A phenylalanine on a β-strand was the most distinctive residue of the site on the target, the protein-export chaperone SecB from Dyadobacter. The starting design was an 82-residue minibinder. All structures and outcomes were computed rather than measured, so every effect on binding should be read as a prediction.

Target sequence: MASFRIKKVFLVESTFKLDPSVNPGESVEFTLEVVMTNRQTVDETMIISVEVNVNGFGADRIDLLQMAVRMDGLFDLESDLPGPNEDYLANVNAPAIIYPFIREHIASITAKSGIEAILLPPFNFVEQYQKMQERIDAEGEK

Starting binder sequence: GEREREVREEEVRVRARFRIERDGDVRLKVEVEVNGSKKIEIEVDSNRVDIKIRYGDRIIRVRVEVRVRDGQIEIAIAIEVN

This is the structural model for those sequences.
């Protein structure tokens, strides 16, 4: 069975700015962006980066909130089986280890600001019988 | 031979744009990009989205839920790559 060893999980960026003069009870617009990057290096080290960017706007697009958090994880691959096991480790298991750390960090910051952003950890699932909501077509010709 | 450089980089970007109205109604738009290529864009008059995108041998599931409660905004996002 393939496995990996956690070398390090560390915070790369943490910025947060809230405009306390903007009332979040009004109509508010948010853009939340999650970026996951997976890079495998030449020495069998796998680097997983998870970055969360939040921009919030009050009425008339007045800046309310800016937040950027990035965490990286370094992992060593201990694989007896090349191919699919490495993809699964890189795309499911390793991000699942990082997400709780970044979720905790975001929750801590937002709890102090009156705005809570919570990232749920990835679910490790096979597409057999997962309860699924219907997909919503993006064409909009309904 | 096949001792190729094992360096590879994959990026998954999920952008959720949502507007919360005074009465607590939520409008939600979700975009998913993989390696700089947009794979889906969906907009709903709902506080939640649960979608799956097949990309090669991968399934990317994105779930977003936004709630407004007692003047607080709760945002839950889960991204799974399978």

The binder's first strand paired with the target strand that carries this phenylalanine, F30, through backbone hydrogen bonds running from target V28 to Q40. Isoleucines on the binder's sixth strand rested against target F30, L32, V34 and M36. Each step was compared with the parent sequence, meaning the best design up to that point.

## Step 1: A78M

Modeling suggested that, upon A78M, the binder retained its affinity for the target. Binder A78, on the sixth strand, had made no consistent contact, whereas the longer methionine reached target P121. Binder I79 meanwhile lost its contact with target M36, so one nonpolar contact may have offset the other. The starting design remained the parent sequence.

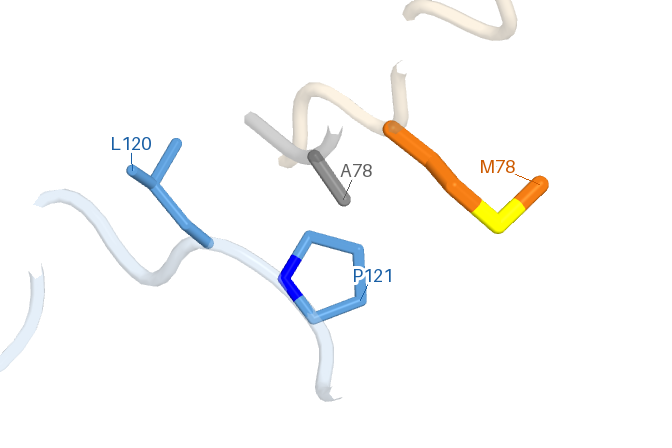
A78M near target L120 and P121, with the old side chain in gray, the new one in orange and target residues in blue. Dashes in these pictures mark polar contacts in a single prediction; the text goes by what most predictions agree on, which may be fewer bonds.

## Step 2: R22D

The predicted effect of R22D on binding was a large loss. Binder R22, in the loop after the first strand, had formed a salt bridge with target E26. The variant could not be placed reliably on the target, so its contacts were unknown. Aspartate would bring a negative charge near that glutamate, plausibly turning attraction into repulsion. The mutation was discarded.

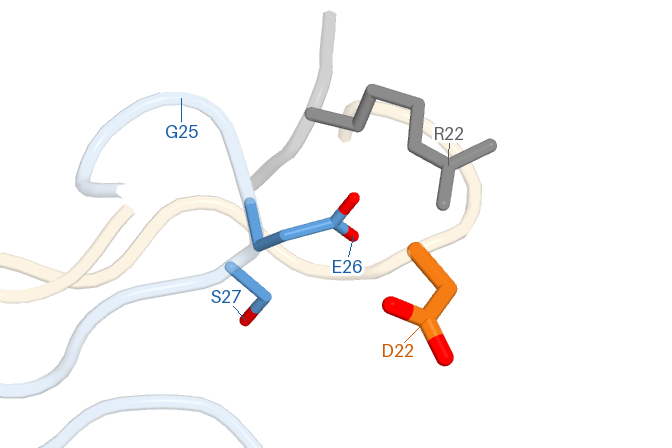
R22D near target G25, E26 and S27, with the variant superimposed on the earlier design's pose.

## Step 3: F18I/A78M

By the model's reckoning, the F18I/A78M variant was a stronger binder than the parent sequence. On the first strand, isoleucine kept the backbone hydrogen bond from position 18 to target F30 but lacked the phenylalanine's side-chain contact with it. Binder M78 only grazed target F123. The pose shifted, and binder R17 lost contact with target E29.

Because A78M alone had been neutral, the gain probably came from F18I or from the combination. The contacts did not explain it, although a β-branched isoleucine generally suits a strand. This variant became the parent sequence.

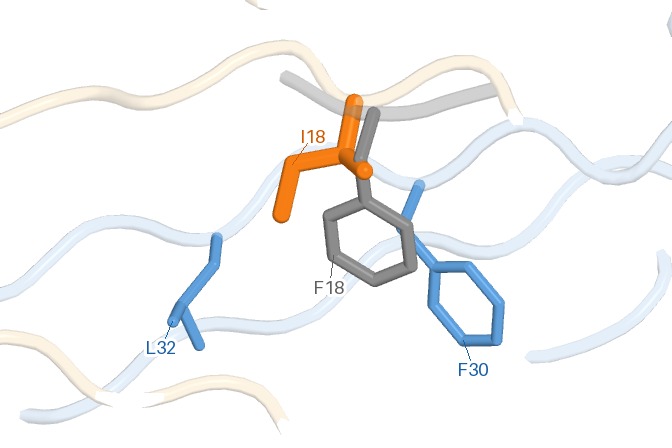
F18I beside target F30 and L32.

## Step 4: E10A/A16E

The predicted affinity of E10A/A16E trailed that of the parent sequence by a wide margin. Both first-strand positions kept their backbone hydrogen bonds, A10 with target N38 and E16 with target L32, but binder I77 lost contact with target V34. A glutamate opposite L32 may have put a charge into nonpolar surroundings, though neither mutation was tested alone. Both were discarded.

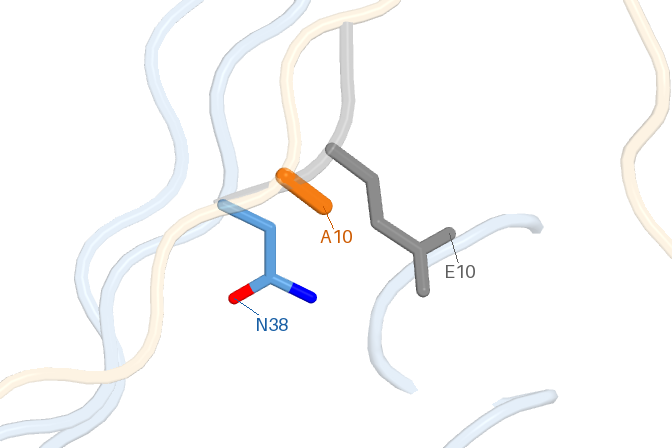
E10A beside target N38.

## Step 5: R22W/R58Q

Against the parent sequence, the R22W/R58Q variant was predicted to lose on affinity. Binder W22 gave up the salt bridge with target E26, instead lying across G25 through V28 and forming a backbone hydrogen bond with E26. On the fifth strand, Q58 exchanged a salt bridge with target D87 for a hydrogen bond to the backbone of target N91.

The pose shifted. Binder R17 and I20 gained contacts, but D23 came near the like-charged target E26, and I77, I79 and V81 lost contacts with target V34, M36 and N91. The broad tryptophan surface apparently did not compensate for the lost charge pairs and sixth-strand packing. Neither mutation was kept.

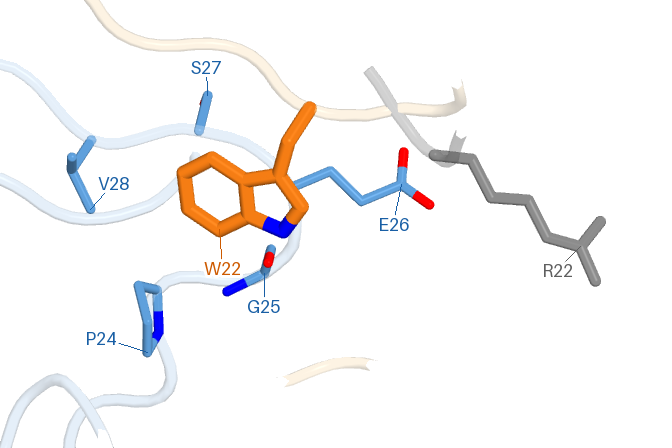
R22W against target P24 through V28, with the old binder superimposed on the new pose.

## Step 6: E9Y

With E9Y, predicted binding came out far weaker than for the parent sequence. Binder E9, near the start of the first strand, had rested against target T37 and R39. Modeling found no dependable placement for the variant, leaving the cause uncertain. A bulky, neutral ring may have fitted poorly where a flexible acidic side chain had lain beside an arginine. E9 was retained.

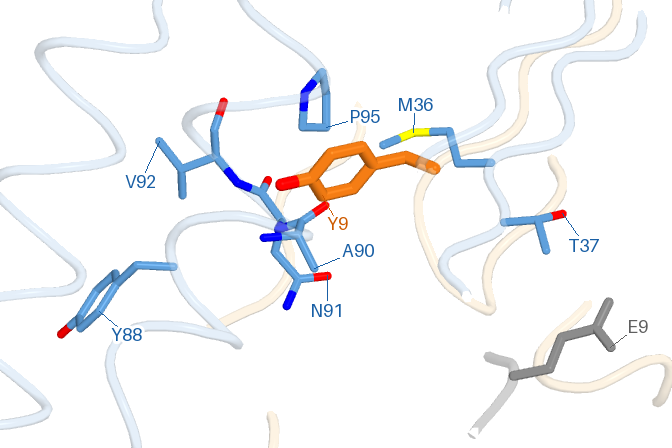
E9Y with target M36, T37, Y88, N91 and nearby residues, the variant superimposed on the earlier design's pose.

## Step 7: E10P

Modeling suggested that, upon E10P, the binder lost much of its affinity for the target. The backbone hydrogen bond from position 10 to target N38 disappeared, and the proline only brushed target M36. Binder R8 also lost its backbone bond to target Q40, and E9 lost contact with T37 and R39. Binder E11 and Q72 gained contacts with target T37 and L119, respectively.

Proline has no backbone amide hydrogen to donate and fits poorly in a paired strand, so it probably frayed this end of the shared sheet. The mutation was discarded.

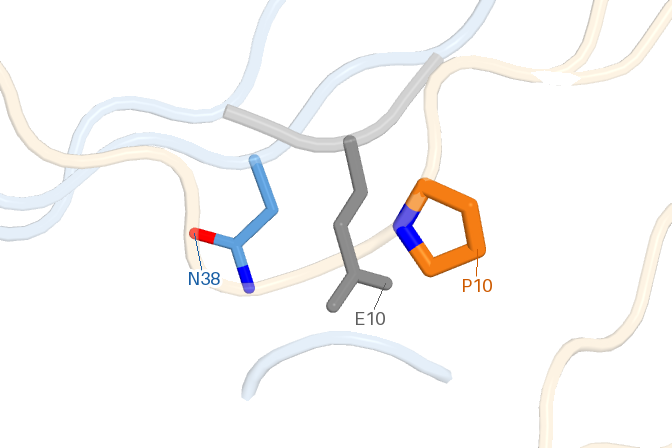
E10P beside target N38.

## Step 8: I18F/Q72R

The computed binding call for I18F/Q72R was a loss. Restoring phenylalanine at binder position 18 recovered the side-chain contact with target F30 and kept the backbone bond. On the sixth strand, Q72 had lightly touched target L119, whereas R72 found no lasting partner. Binder R17 regained target E29, but the salt bridge from R58 to target D87 and the contact from I77 to target V34 were lost.

The result agreed with the preference for isoleucine inferred in step 3, although Q72R may have contributed. The parent sequence was unchanged.

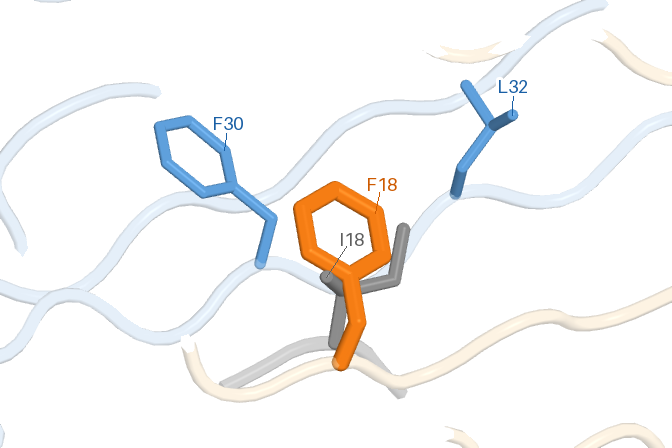
I18F beside target F30 and L32.

## Step 9: I18M/I73L

By the model's reckoning, the I18M/I73L variant was a weaker binder than the parent sequence. Binder M18 kept the backbone bond to target F30 and added side-chain contact with it. On the sixth strand, I73 had lightly touched target V28, F30 and the E116 to L119 loop, whereas L73 settled against F30. The pose shifted, binder R17 and R22 gained contacts with target E29 and G25, and R15 lost its packing against target E33.

More contact with F30 thus did not ensure better predicted binding. Both mutations removed β-branching, which may have helped hold the strands in shape. Neither was kept.

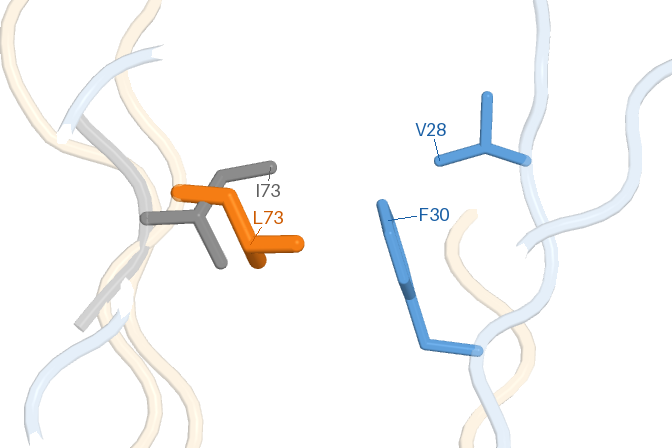
I73L beside target V28 and F30.

## Step 10: I75R/E80N

The affinity computed for I75R/E80N fell far below that of the parent sequence. On the sixth strand, I75 had lain against target L32, but R75 made only marginal contact with target E116. N80 met target F123, whereas E80 had met Q128. The pose shifted, and although binder R17 gained target E29, binder R15, I77 and V81 lost packing against target E33, V34 and N91.

A charged side chain was probably a poor replacement on the nonpolar surface around L32, but its effect could not be separated from that of E80N. Both were discarded.

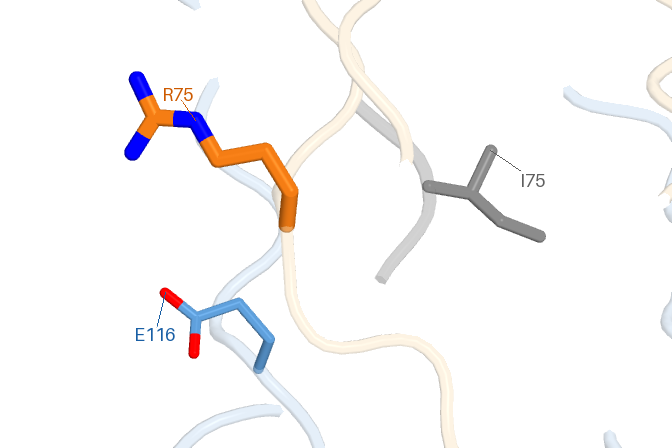
I75R near target E116, with the old binder superimposed on the new pose.

## Step 11: V7E/E80F

Against the parent sequence, the V7E/E80F variant was predicted to win on affinity. In the loop before the first strand, V7 had only skimmed target Q40, whereas E7 formed a salt bridge with target R39. Binder F80 kept the contact with target Q128 and extended it to M132 on the same helix. Binder R61 now lay near the like-charged target R135.

An acid beside an arginine and an aromatic ring beside a methionine were both plausible sources of the gain, and neither was tested alone. This variant became the parent sequence.

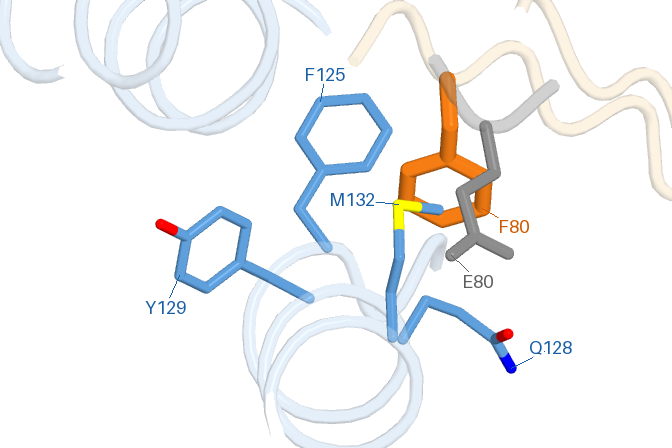
E80F beside target F125, Q128, Y129 and M132.

## Step 12: R15A/R19A

With R15A/R19A, predicted binding came out weaker than for the parent sequence. On the first strand, binder R15 had rested against target T31 and E33 and formed a salt bridge with E33. Binder R19 had formed a hydrogen bond with target S27 and a salt bridge with E29. The alanines kept only faint contacts, and binder I73 lost its backbone bonds to target A117 and L119.

The loss suggested that this acidic face of the target strand favored long, basic partners. Both arginines were retained.

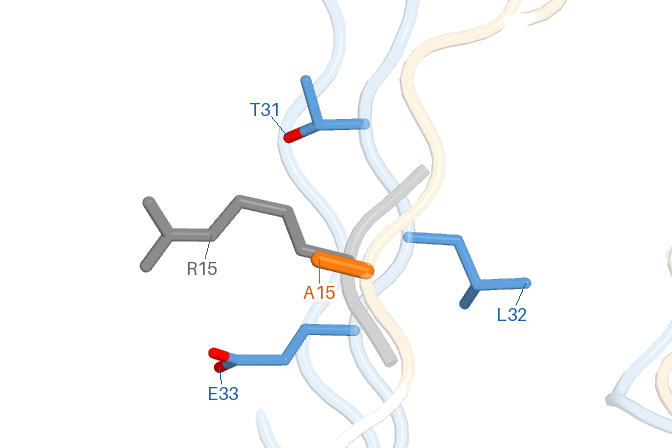
R15A opposite target T31, L32 and E33.

## Step 13: R15N

Modeling suggested that, upon R15N, the binder suffered a large loss of affinity. The asparagine scarcely reached target T31, L32 and E33, and the salt bridge was gone. Binder I73 and I75 also lost contact with target V28 and F30, respectively.

This single mutation showed that position 15 mattered in its own right. The drop exceeded that of the double alanine variant, so lost charge was probably only part of the cause, and asparagine's low preference for strands may have added to it. The mutation was discarded.

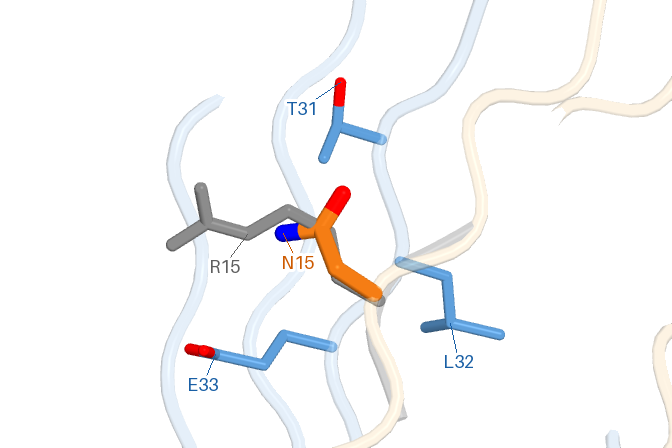
R15N opposite target T31, L32 and E33.

## Step 14: R3P/R15M

For R3P/R15M, the model's binding call was a loss. Binder position 3, in the N-terminal loop, had no stable target contact as either residue. M15 preserved the packing against target T31 and E33 but could not form the salt bridge, and binder R8 lost a hydrogen bond to target Q40.

Together with the other variants at position 15, this suggested that length without positive charge was insufficient, although an effect of R3P could not be excluded. Neither mutation was kept.

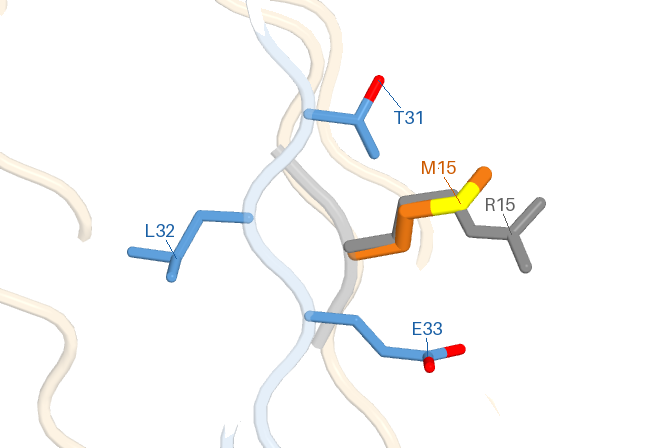
R15M opposite target T31, L32 and E33.

## Step 15: E11D/I77R

By the model's reckoning, the E11D/I77R variant was a far weaker binder than the parent sequence. Binder E11, on the first strand, had contacted target V35, and I77, on the sixth, had lain against target L32 and V34. No trustworthy complex emerged for the variant. Arginine would place a charge on a hydrophobic patch, and aspartate is shorter and less suited to strands than glutamate, so either could have been responsible. Both were discarded.

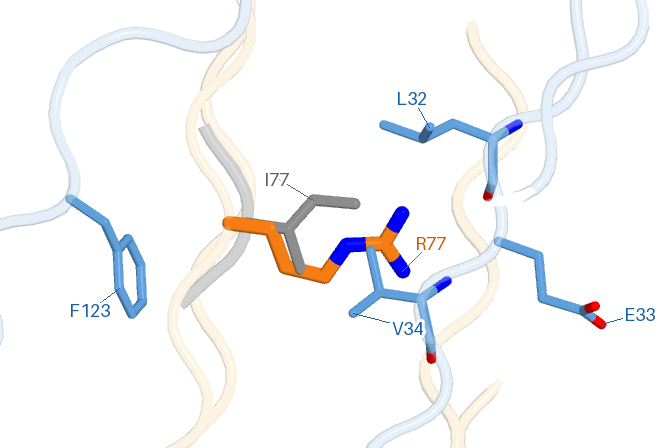
I77R near target L32, E33, V34 and F123, with the variant superimposed on the earlier design's pose.

## Step 16: R61F

The predicted affinity conferred by R61F exceeded that of the parent sequence. Binder R61, on the fifth strand, had sat near the positive charge of target R135. Phenylalanine removed that pairing and nestled against M132 and I136 of the target helix. Binder K52 also gained a salt bridge with target E139, and N82 a hydrogen bond with target Q133.

The gain belonged to this single mutation and probably reflected both relief of repulsion and added nonpolar packing. The mutation was kept.

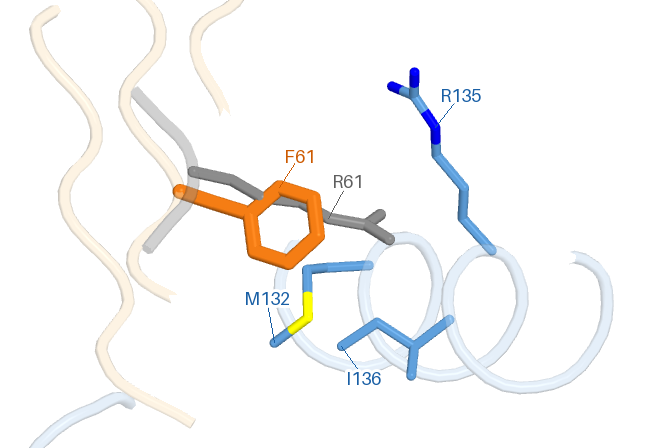
R61F beside target M132, R135 and I136.

## Final design and requirements of the site

The best design overall came from step 16 and carried V7E/F18I/R61F/A78M/E80F. It was predicted to bind far better than the starting design, with a confidently modeled interface. In this complex, binder I18 did contact the side chain of target F30, and E7 lay against target T41 instead of pairing with R39.

Final binder sequence: GEREREEREEEVRVRARIRIERDGDVRLKVEVEVNGSKKIEIEVDSNRVDIKIRYGDRIIFVRVEVRVRDGQIEIAIMIFVN

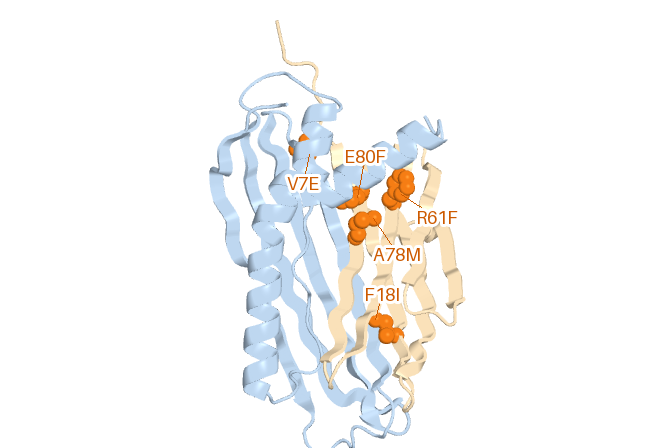
The final complex, with the target in pale blue, the binder in pale orange and side chains that differ from the start as orange spheres.

The predictions favored an unbroken binder strand, from position 8 to 20, paired with target V28 through Q40. Along it they favored glutamate at 9, a small residue at 16 and isoleucine at 18. Arginines at binder 15, 19 and 22 suited target E33, E29 and E26, with the clearest evidence at 15 and 22. Isoleucines at binder 73, 75 and 77 covered the nonpolar patch of target F30, L32 and V34. Phenylalanine at binder 61, and probably at 80, suited the helix around target M132.

The predictions disfavored proline in the paired strand, tyrosine at binder 9, uncharged residues at 15, an acid facing target E26 and a positive charge beside target R135. Variants that put charges near target L32 and V34 also fared badly, though each carried a second mutation.